Mutating a minibinder against a phage tail assembly chaperone

A tryptophan sits in a loop of this target, just ahead of a short strand running through serine, methionine, leucine, tyrosine and proline. The protein is a tail assembly chaperone from an unclassified Caudoviricetes phage, or possibly one domain of it, and its partner here is an 85-residue minibinder. Every structure and outcome below is a computer prediction, untested in the laboratory.

Target: MTGSKGKTDMKFYLTFGVQYPSVPHPTWAGADKDGWVAIEARDYDAARELAVAHFKTHWSMLYPAEHFPEEYNKRRFYPKGQLALLTAEGMEVKP

Starting binder: GPPRISPAARARLRVLVRELRRERARLTSASRGVLENAMRVYPGLDEPGDDADAGREPDPDSEENRPAVIAIDLLRRMLRAARRR

In silico complex, binder last:
């Protein structure tokens, strides 16, 4: 119940652009090719489980933060930035 | 239908997937997951093929190529990291 802590979690970036570059996302109006959903989880497998639980197969790529520098690639490639935060607690949509 | 990308982008992705598969033992679990997912969203990258266009620069201004240009950049970062291990 209290065995998992967010302080040791890793950050991942879930994107939609390969499958939904100009087609509306089938289940979430907030999905956008120009942004990403941040996922916090203890490892890649846990992050993927959250992506599948929330979006099923309706997502494109899932990148660990060490291969996706925030300052360069996120601003250049994803001008809308963070669309939501997804954790084991659920999804918090950016207002 | 399959994602629309230029022959140059497809060839670069195929080369990167091949090189990353050769370095698989040096990849982290996360990097292996990214590699597997790239093959899911771009079918056929793990099959033998002609890489003649791999030296050509994909058009970075083409909307069709933009997701592929991003993936190419990130797969290159993964490959560089694997080779440093």
């Amino acid at each position: 119940m209290t065995g998992s802590k967010g302080k040791t979690d890793m950050k991942f970036y879930l994107t939609f652009g390969v499958q939904y570059p100009s087609v509306p996302h089938p289940t979430w109006a907030g999905a956008d090719k120009d942004g990403w959903v941040a996922i916090e989880a203890r490892d890649y497998d846990a992050a993927r489980e959250l992506a599948v639980a929330h979006f099923k197969t309706h997502w494109s790529m899932l990148y660990p933060a060490e291969h996706f520098p925030e300052e360069y690639n996120k601003r250049r490639f994803y001008p809308k930035g963070q669309l939501a935060l997804l954790t084991a607690e659920g999804m918090e949509v950016k207002p | 239908g399959p994602p629309r990308i230029s022959p140059a982008a497809r060839a670069r992705l195929r080369v990167l997937v091949r090189e990353l598969r050769r370095e698989r033992a040096r990849l982290t679990s996360a990097s292996r997951g990214v590699l597997e997912n790239a093959m899911r969203v771009y079918p056929g990258l793990d099959e033998p093929g002609d890489d003649a266009d791999a030296g050509r620069e994909p058009d970075p201004d083409s909307e069709e190529n933009r997701p592929a240009v991003i993936a190419i950049d990130l797969l290159r970062r993964m490959l560089r990291a694997a080779r440093r291990r």

At the start, the binder's helix 2 lies against the target's Tyr44 and the stretch from Trp59 to Pro64. Helix 4 reaches the target's Val18, Tyr63, Phe77 and their neighbors. Each variant is built from the current lead, the best design so far, and compared with it.

Q: The first variant combines A38V, G55E and I70P. The binder's Ala38 in helix 2 grazes the target's Met61, Gly55 in helix 3 makes no lasting contact, and Ile70 in helix 4 rests on the target's Phe77 and Tyr78. What happens?

A: The variant ranks better and becomes the current lead, carrying all three mutations forward. Val38 settles against the target's Met61, Pro70 meets its Tyr63, Pro69 and Phe77, and Glu55 stays out of contact. Hydrogen bonds to the target's Tyr44 and His67 are lost. A closer nonpolar fit may outweigh that cost, but no single mutation can take the credit.

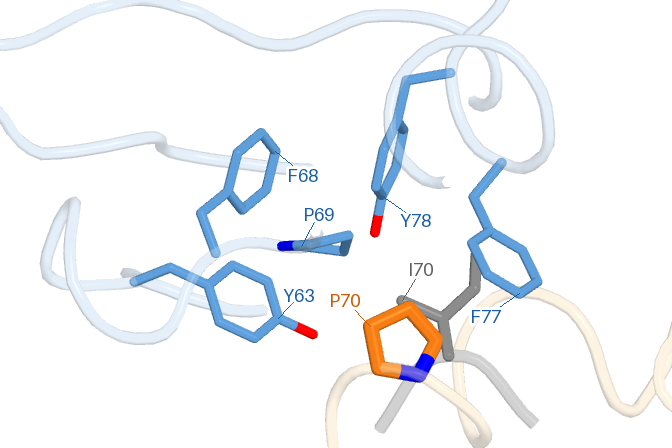
I70P beside the target's Tyr63, Pro69, Phe77 and Tyr78, with the old side chain gray, the new one orange and target residues blue. In every panel, a dashed line is a polar contact in that particular model; the description keeps to bonds found in a majority of the models.

Q: The binder's Ala30, in helix 2, touches the target's Tyr44. How does A30I fare?

A: It is predicted to impair binding and is dropped. Ile30 reaches the target's Pro64 as well as Tyr44, while the binder's Arg40 ends up near the target's like-charged Arg48. Extra bulk may nudge the helix into a less favorable position.

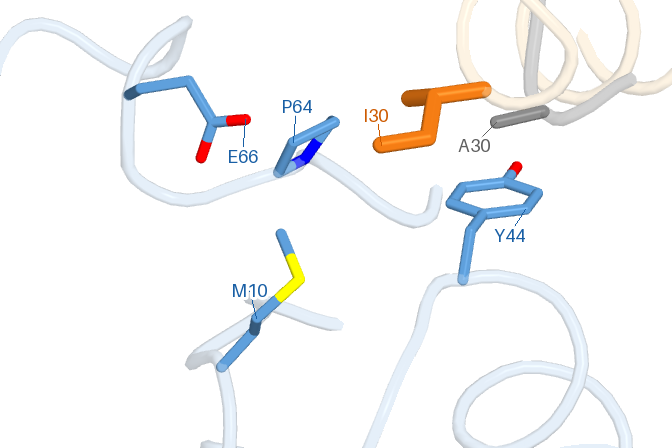
A30I near the target's Tyr44 and Pro64.

Q: What about A30E, E63Q and P67I together? Ala30 touches the target's Tyr44. In helix 4, Glu63 forms a salt bridge with the target's Lys33, and Pro67 lies against its Gly17 and Val18.

A: The predicted loss is large, and the current lead stands. The variant cannot be placed reliably on the target, so there are no new contacts to read and the mutations' effects cannot be separated.

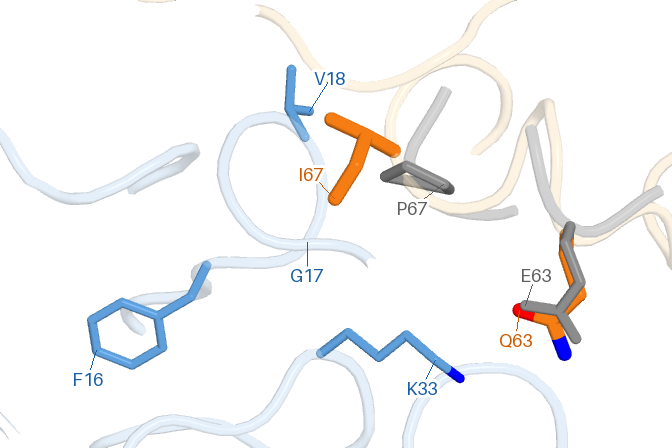
P67I and E63Q, laid onto the earlier pose, near the target's Gly17, Val18 and Lys33.

Q: The binder's Leu74, in helix 4, leans on the target's Tyr63 and His67. What does L74A do?

A: It is predicted to improve binding and joins the current lead. Ala74 keeps both partners. The binder's Ser31 regains its hydrogen bond to the target's His67, and the backbone of binder Gly33 regains its bond to Tyr44, although some contacts around the target's Trp59 go. The smaller side chain probably lets that part of helix 2 sit closer.

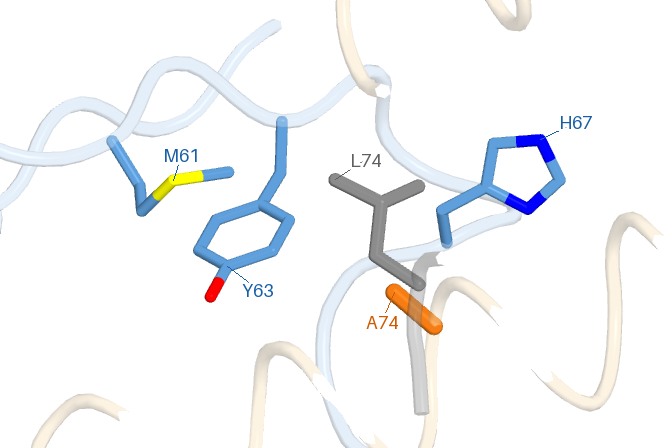
L74A beside the target's Tyr63 and His67.

Q: The binder's Arg40, in helix 2, touches the target's Trp59 and hydrogen-bonds to its Ser60 backbone, but lies near its positively charged Arg48. How does R40N compare?

A: It ranks about the same and is not kept. Asn40 has no stable partner on the target. Relief from charge repulsion may offset the lost contacts.

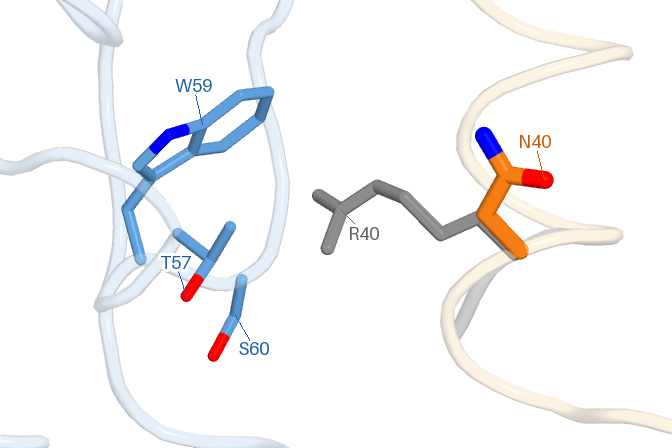
R40N near the target's Thr57, Trp59 and Ser60.

Q: The binder's Asn37, in helix 2, hydrogen-bonds to the target's backbone at Ser60 and Leu62 and touches its Met61. What follows from N37I?

A: The variant ranks far worse and is discarded. No dependable binding arrangement emerges. An asparagine amide can both donate and accept hydrogen bonds, which suits the exposed edge of a strand. Isoleucine can do neither and would probably leave that backbone unsatisfied.

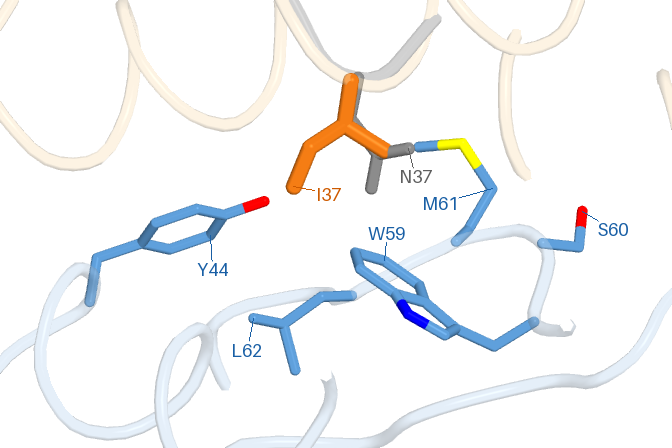
N37I, laid onto the earlier pose, beside the target's Ser60, Met61 and Leu62.

Q: The binder's Glu63 lies against the target's Lys33 and forms a salt bridge with it. What is the effect of E63R?

A: Predicted binding is essentially unchanged, and Glu63 stays. Arg63 makes no regular contact, and the binder's Arg66 is no longer close to the like charge of the target's Lys33. The bridge seems dispensable, perhaps because water competes for such pairs at the protein surface.

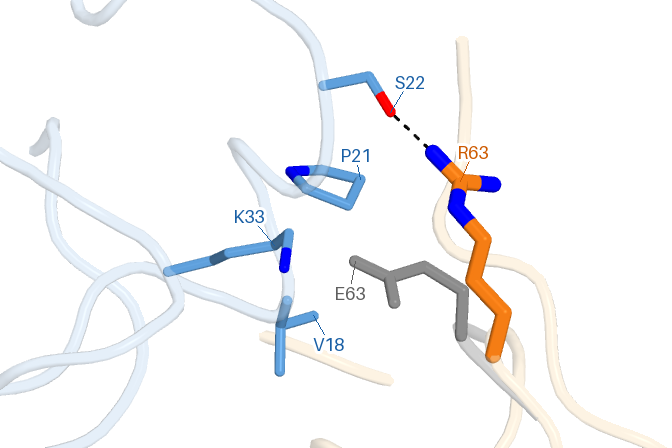
E63R near the target's Val18 and Lys33.

Q: The binder's Val41, in helix 2, rests against the target's Ser60. Where does V41S land?

A: It brings a predicted loss, so the current lead holds. Ser41 hydrogen-bonds to the target's Ser60 backbone, but the binder's Val34 loses touch with the target's Tyr44. The new bond apparently does not repay the loss of nonpolar surface.

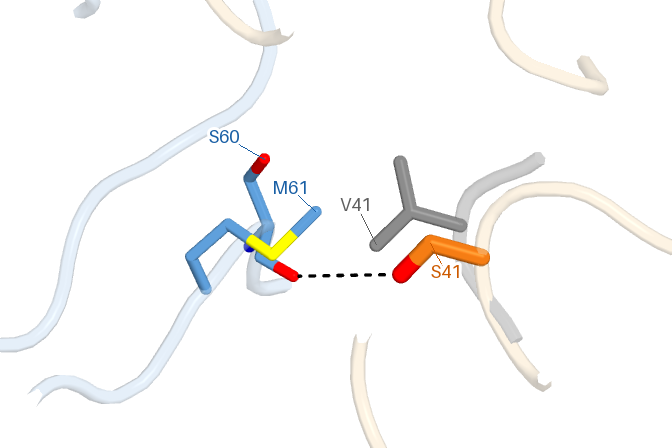
V41S beside the target's Ser60 and Met61.

Q: Consider G33V, N37E and P70E together. The backbone of Gly33 in helix 2 bonds to the target's Tyr44, Asn37 bonds to its strand backbone, and Pro70 sits against its Phe77 and Tyr78. What is the result?

A: The combination is predicted to impair binding severely and is set aside. Val33 touches the target's Tyr44 and Pro64, Glu37 forms a salt bridge with its Arg48, and Glu70 hydrogen-bonds to its Tyr63, Asn73 and Tyr78. Yet the former hydrogen bonds from binder positions 33 and 37 are gone. These may matter more than the additions, though the blame cannot be assigned to one mutation.

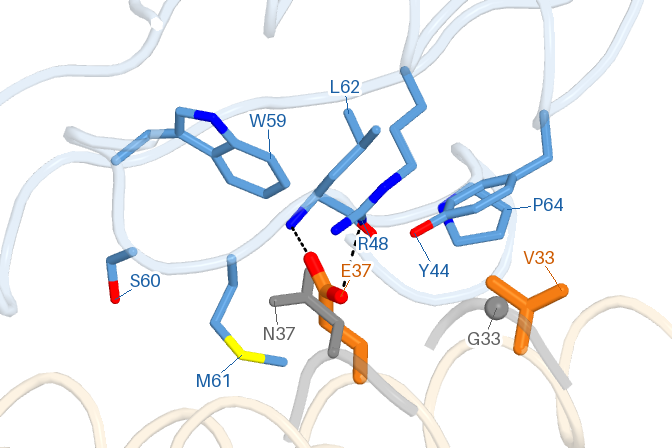
N37E and G33V near the target's Tyr44, Arg48, Ser60, Leu62 and Pro64.

Q: Another variant carries N37D, R40E and P60V. Asn37 and Arg40 both bond to the target's backbone around Ser60, while Pro60, in a binder loop, only brushes the target's Arg76 and Phe77. How does it rank?

A: It ranks far worse and goes no further. The binder shifts position, and none of the new side chains holds a contact. Aspartate resembles asparagine in shape but lacks its hydrogen bond donor, which is one possible cause among the combined changes.

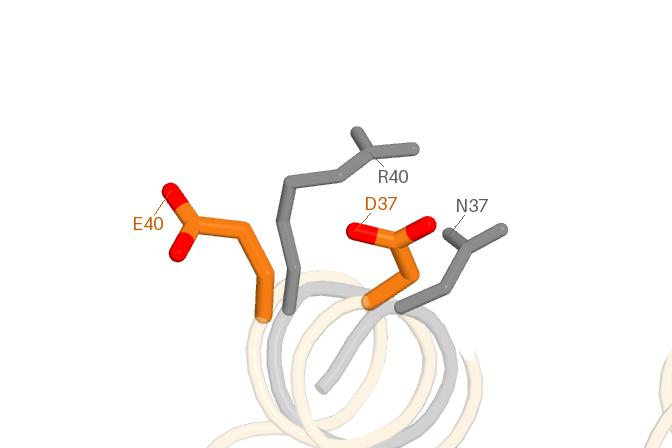
N37D and R40E, with the old binder laid onto the new pose and no target residue close enough to draw.

Q: The binder's Val38 sits against the target's Met61. What comes of V38Y?

A: A large predicted loss follows, and Val38 remains. Tyr38 still touches the target's Met61, but binder residues 30, 31 and 33 lose their respective contacts with the target's Pro64, His67 and Tyr44. The ring is probably too big for this space and levers that part of helix 2 away.

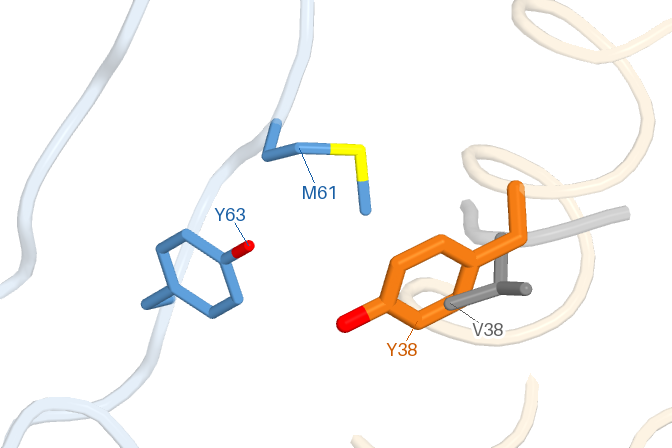
V38Y beside the target's Met61 and Tyr63.

Q: The binder's Val34, in helix 2, nestles against the target's Tyr44 and Pro64. How does V34D do?

A: This variant ranks worse and is left behind. Asp34 touches the target's Met61 instead, and the binder loses the hydrogen bonds from Gly33 to the target's Tyr44 and from Asn37 to the strand. A charge likely suits this nonpolar patch poorly and unsettles its neighbors.

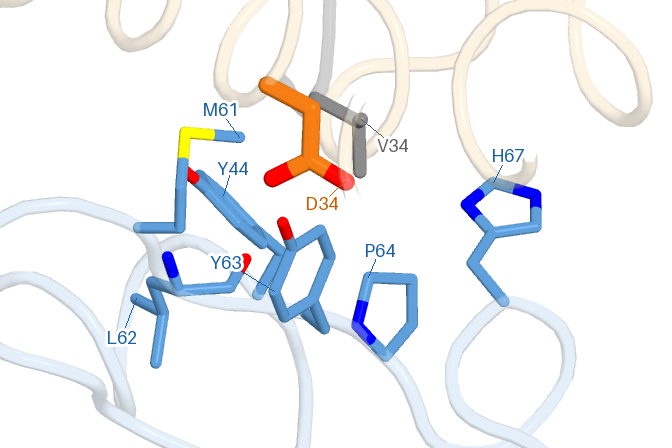
V34D among the target's Tyr44, Met61 and Pro64.

Q: The binder's Asn37 bonds to the backbone of the target's Ser60 and Leu62. What happens with N37K?

A: The mutation is predicted to impair binding greatly and is not adopted. The binder finds no trustworthy position on the target. Lysine can donate hydrogen bonds, but it is long, charged and unable to accept them. Together with the isoleucine result, this suggests that the strand calls for asparagine's particular reach and chemistry.

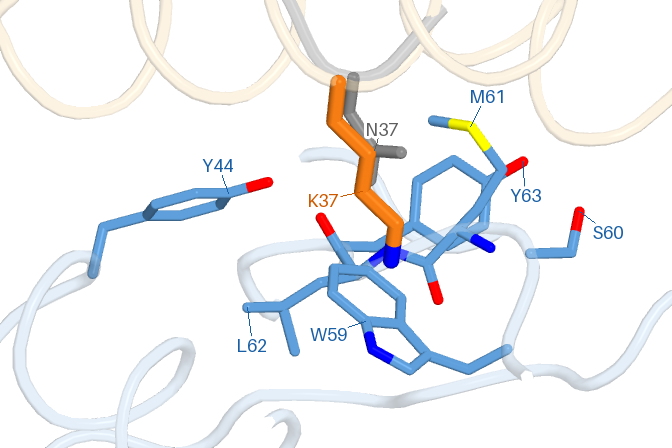
N37K, laid onto the earlier pose, beside the target's Ser60, Met61 and Leu62.

Q: In the current lead, Ala30 touches the target's Tyr44 and Pro64. What does A30W bring?

A: It brings a predicted loss, and alanine stays. Trp30 keeps those partners and adds the target's Met10 and Glu66, so the contacts alone do not explain the result. As with isoleucine, a larger side chain here ranks worse despite touching more.

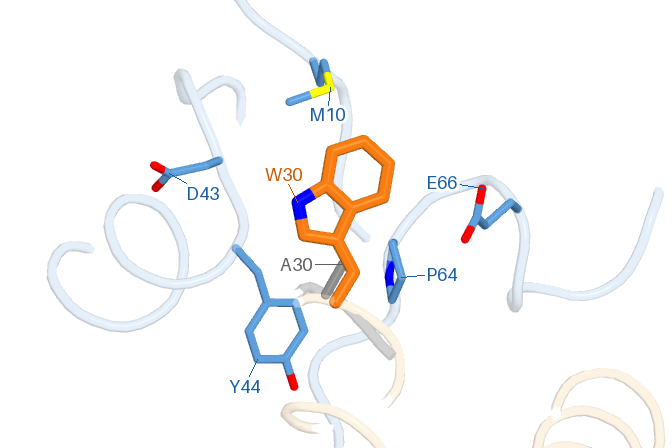
A30W among the target's Met10, Tyr44, Pro64 and Glu66.

Q: The binder's Val41 touches the target's Ser60. How does V41Y turn out?

A: The result is a predicted gain, and this variant becomes the current lead. Tyr41 spans the target's Ser60 and Met61. The binder's Tyr42 also reaches that methionine, and its Asn37 and Arg40 add contacts with the target's Trp59, although binder Pro70 loses the target's Tyr78. Given the serine result, this position seems to reward broader coverage of the strand.

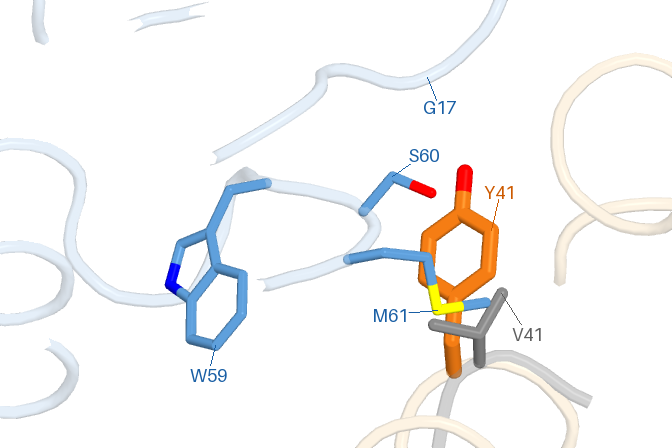
V41Y beside the target's Trp59, Ser60 and Met61.

Q: The binder's Arg40 now bonds to the backbone of the target's Trp59 and Ser60 and touches the tryptophan, still close to the target's Arg48. What does R40L change?

A: The ranking holds about level, so Arg40 is retained. Leu40 makes no persistent contact. As with asparagine, giving up arginine's contacts along with its repulsion appears to be an even trade.

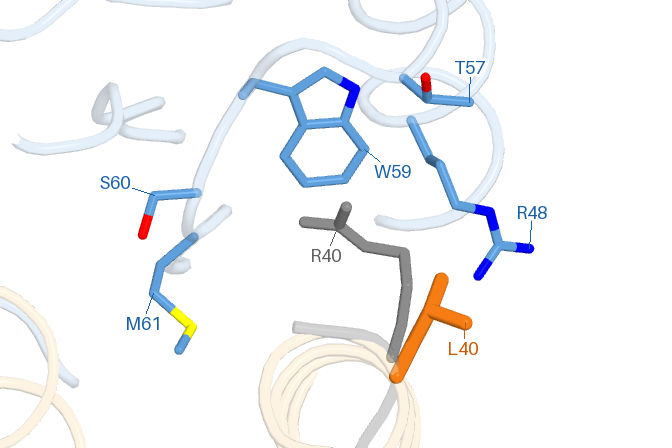
R40L near the target's Arg48, Trp59 and Ser60.

The best design overall carries A38V, V41Y, G55E, I70P and L74A. It ranks far better than the start, and its interface is predicted with confidence.

Final binder: GPPRISPAARARLRVLVRELRRERARLTSASRGVLENVMRYYPGLDEPGDDADAEREPDPDSEENRPAVPAIDALRRMLRAARRR

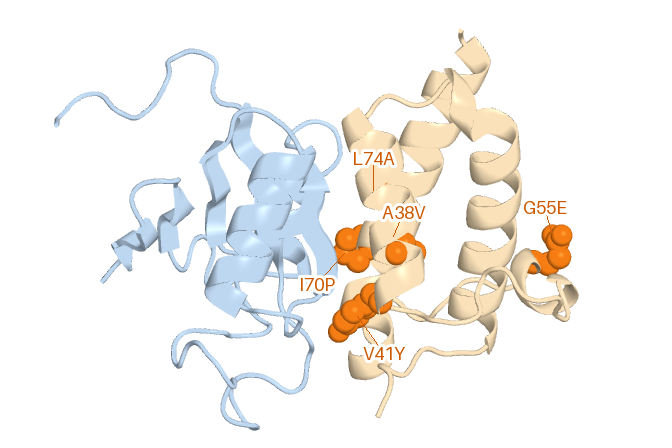
The final complex, with the target pale blue, the binder pale orange and the side chains that differ from the start as orange spheres.

The predictions favor a binder whose helix 2 fits closely along the target's strand. Asparagine at binder position 37 appears central, bonding to the target's backbone, and every variant that replaces it ranks far worse. Around it, the favored residues are alanine at 30 and valine at 34 against the target's Tyr44 and Pro64, valine at 38 against its Met61, and tyrosine at 41 across its Ser60 and Met61. In helix 4, alanine at 74 is preferred to leucine beside the target's Tyr63. Proline at 70 rests on the target's Phe77, though, like Val38, it is introduced only as part of a group.

Binder positions 40 and 63 tolerate the replacements tried singly. The predictions argue against bulk at binder positions 30 and 38, a negative charge at 34, a small polar residue at 41, and trading away the amide at 37 for contacts elsewhere.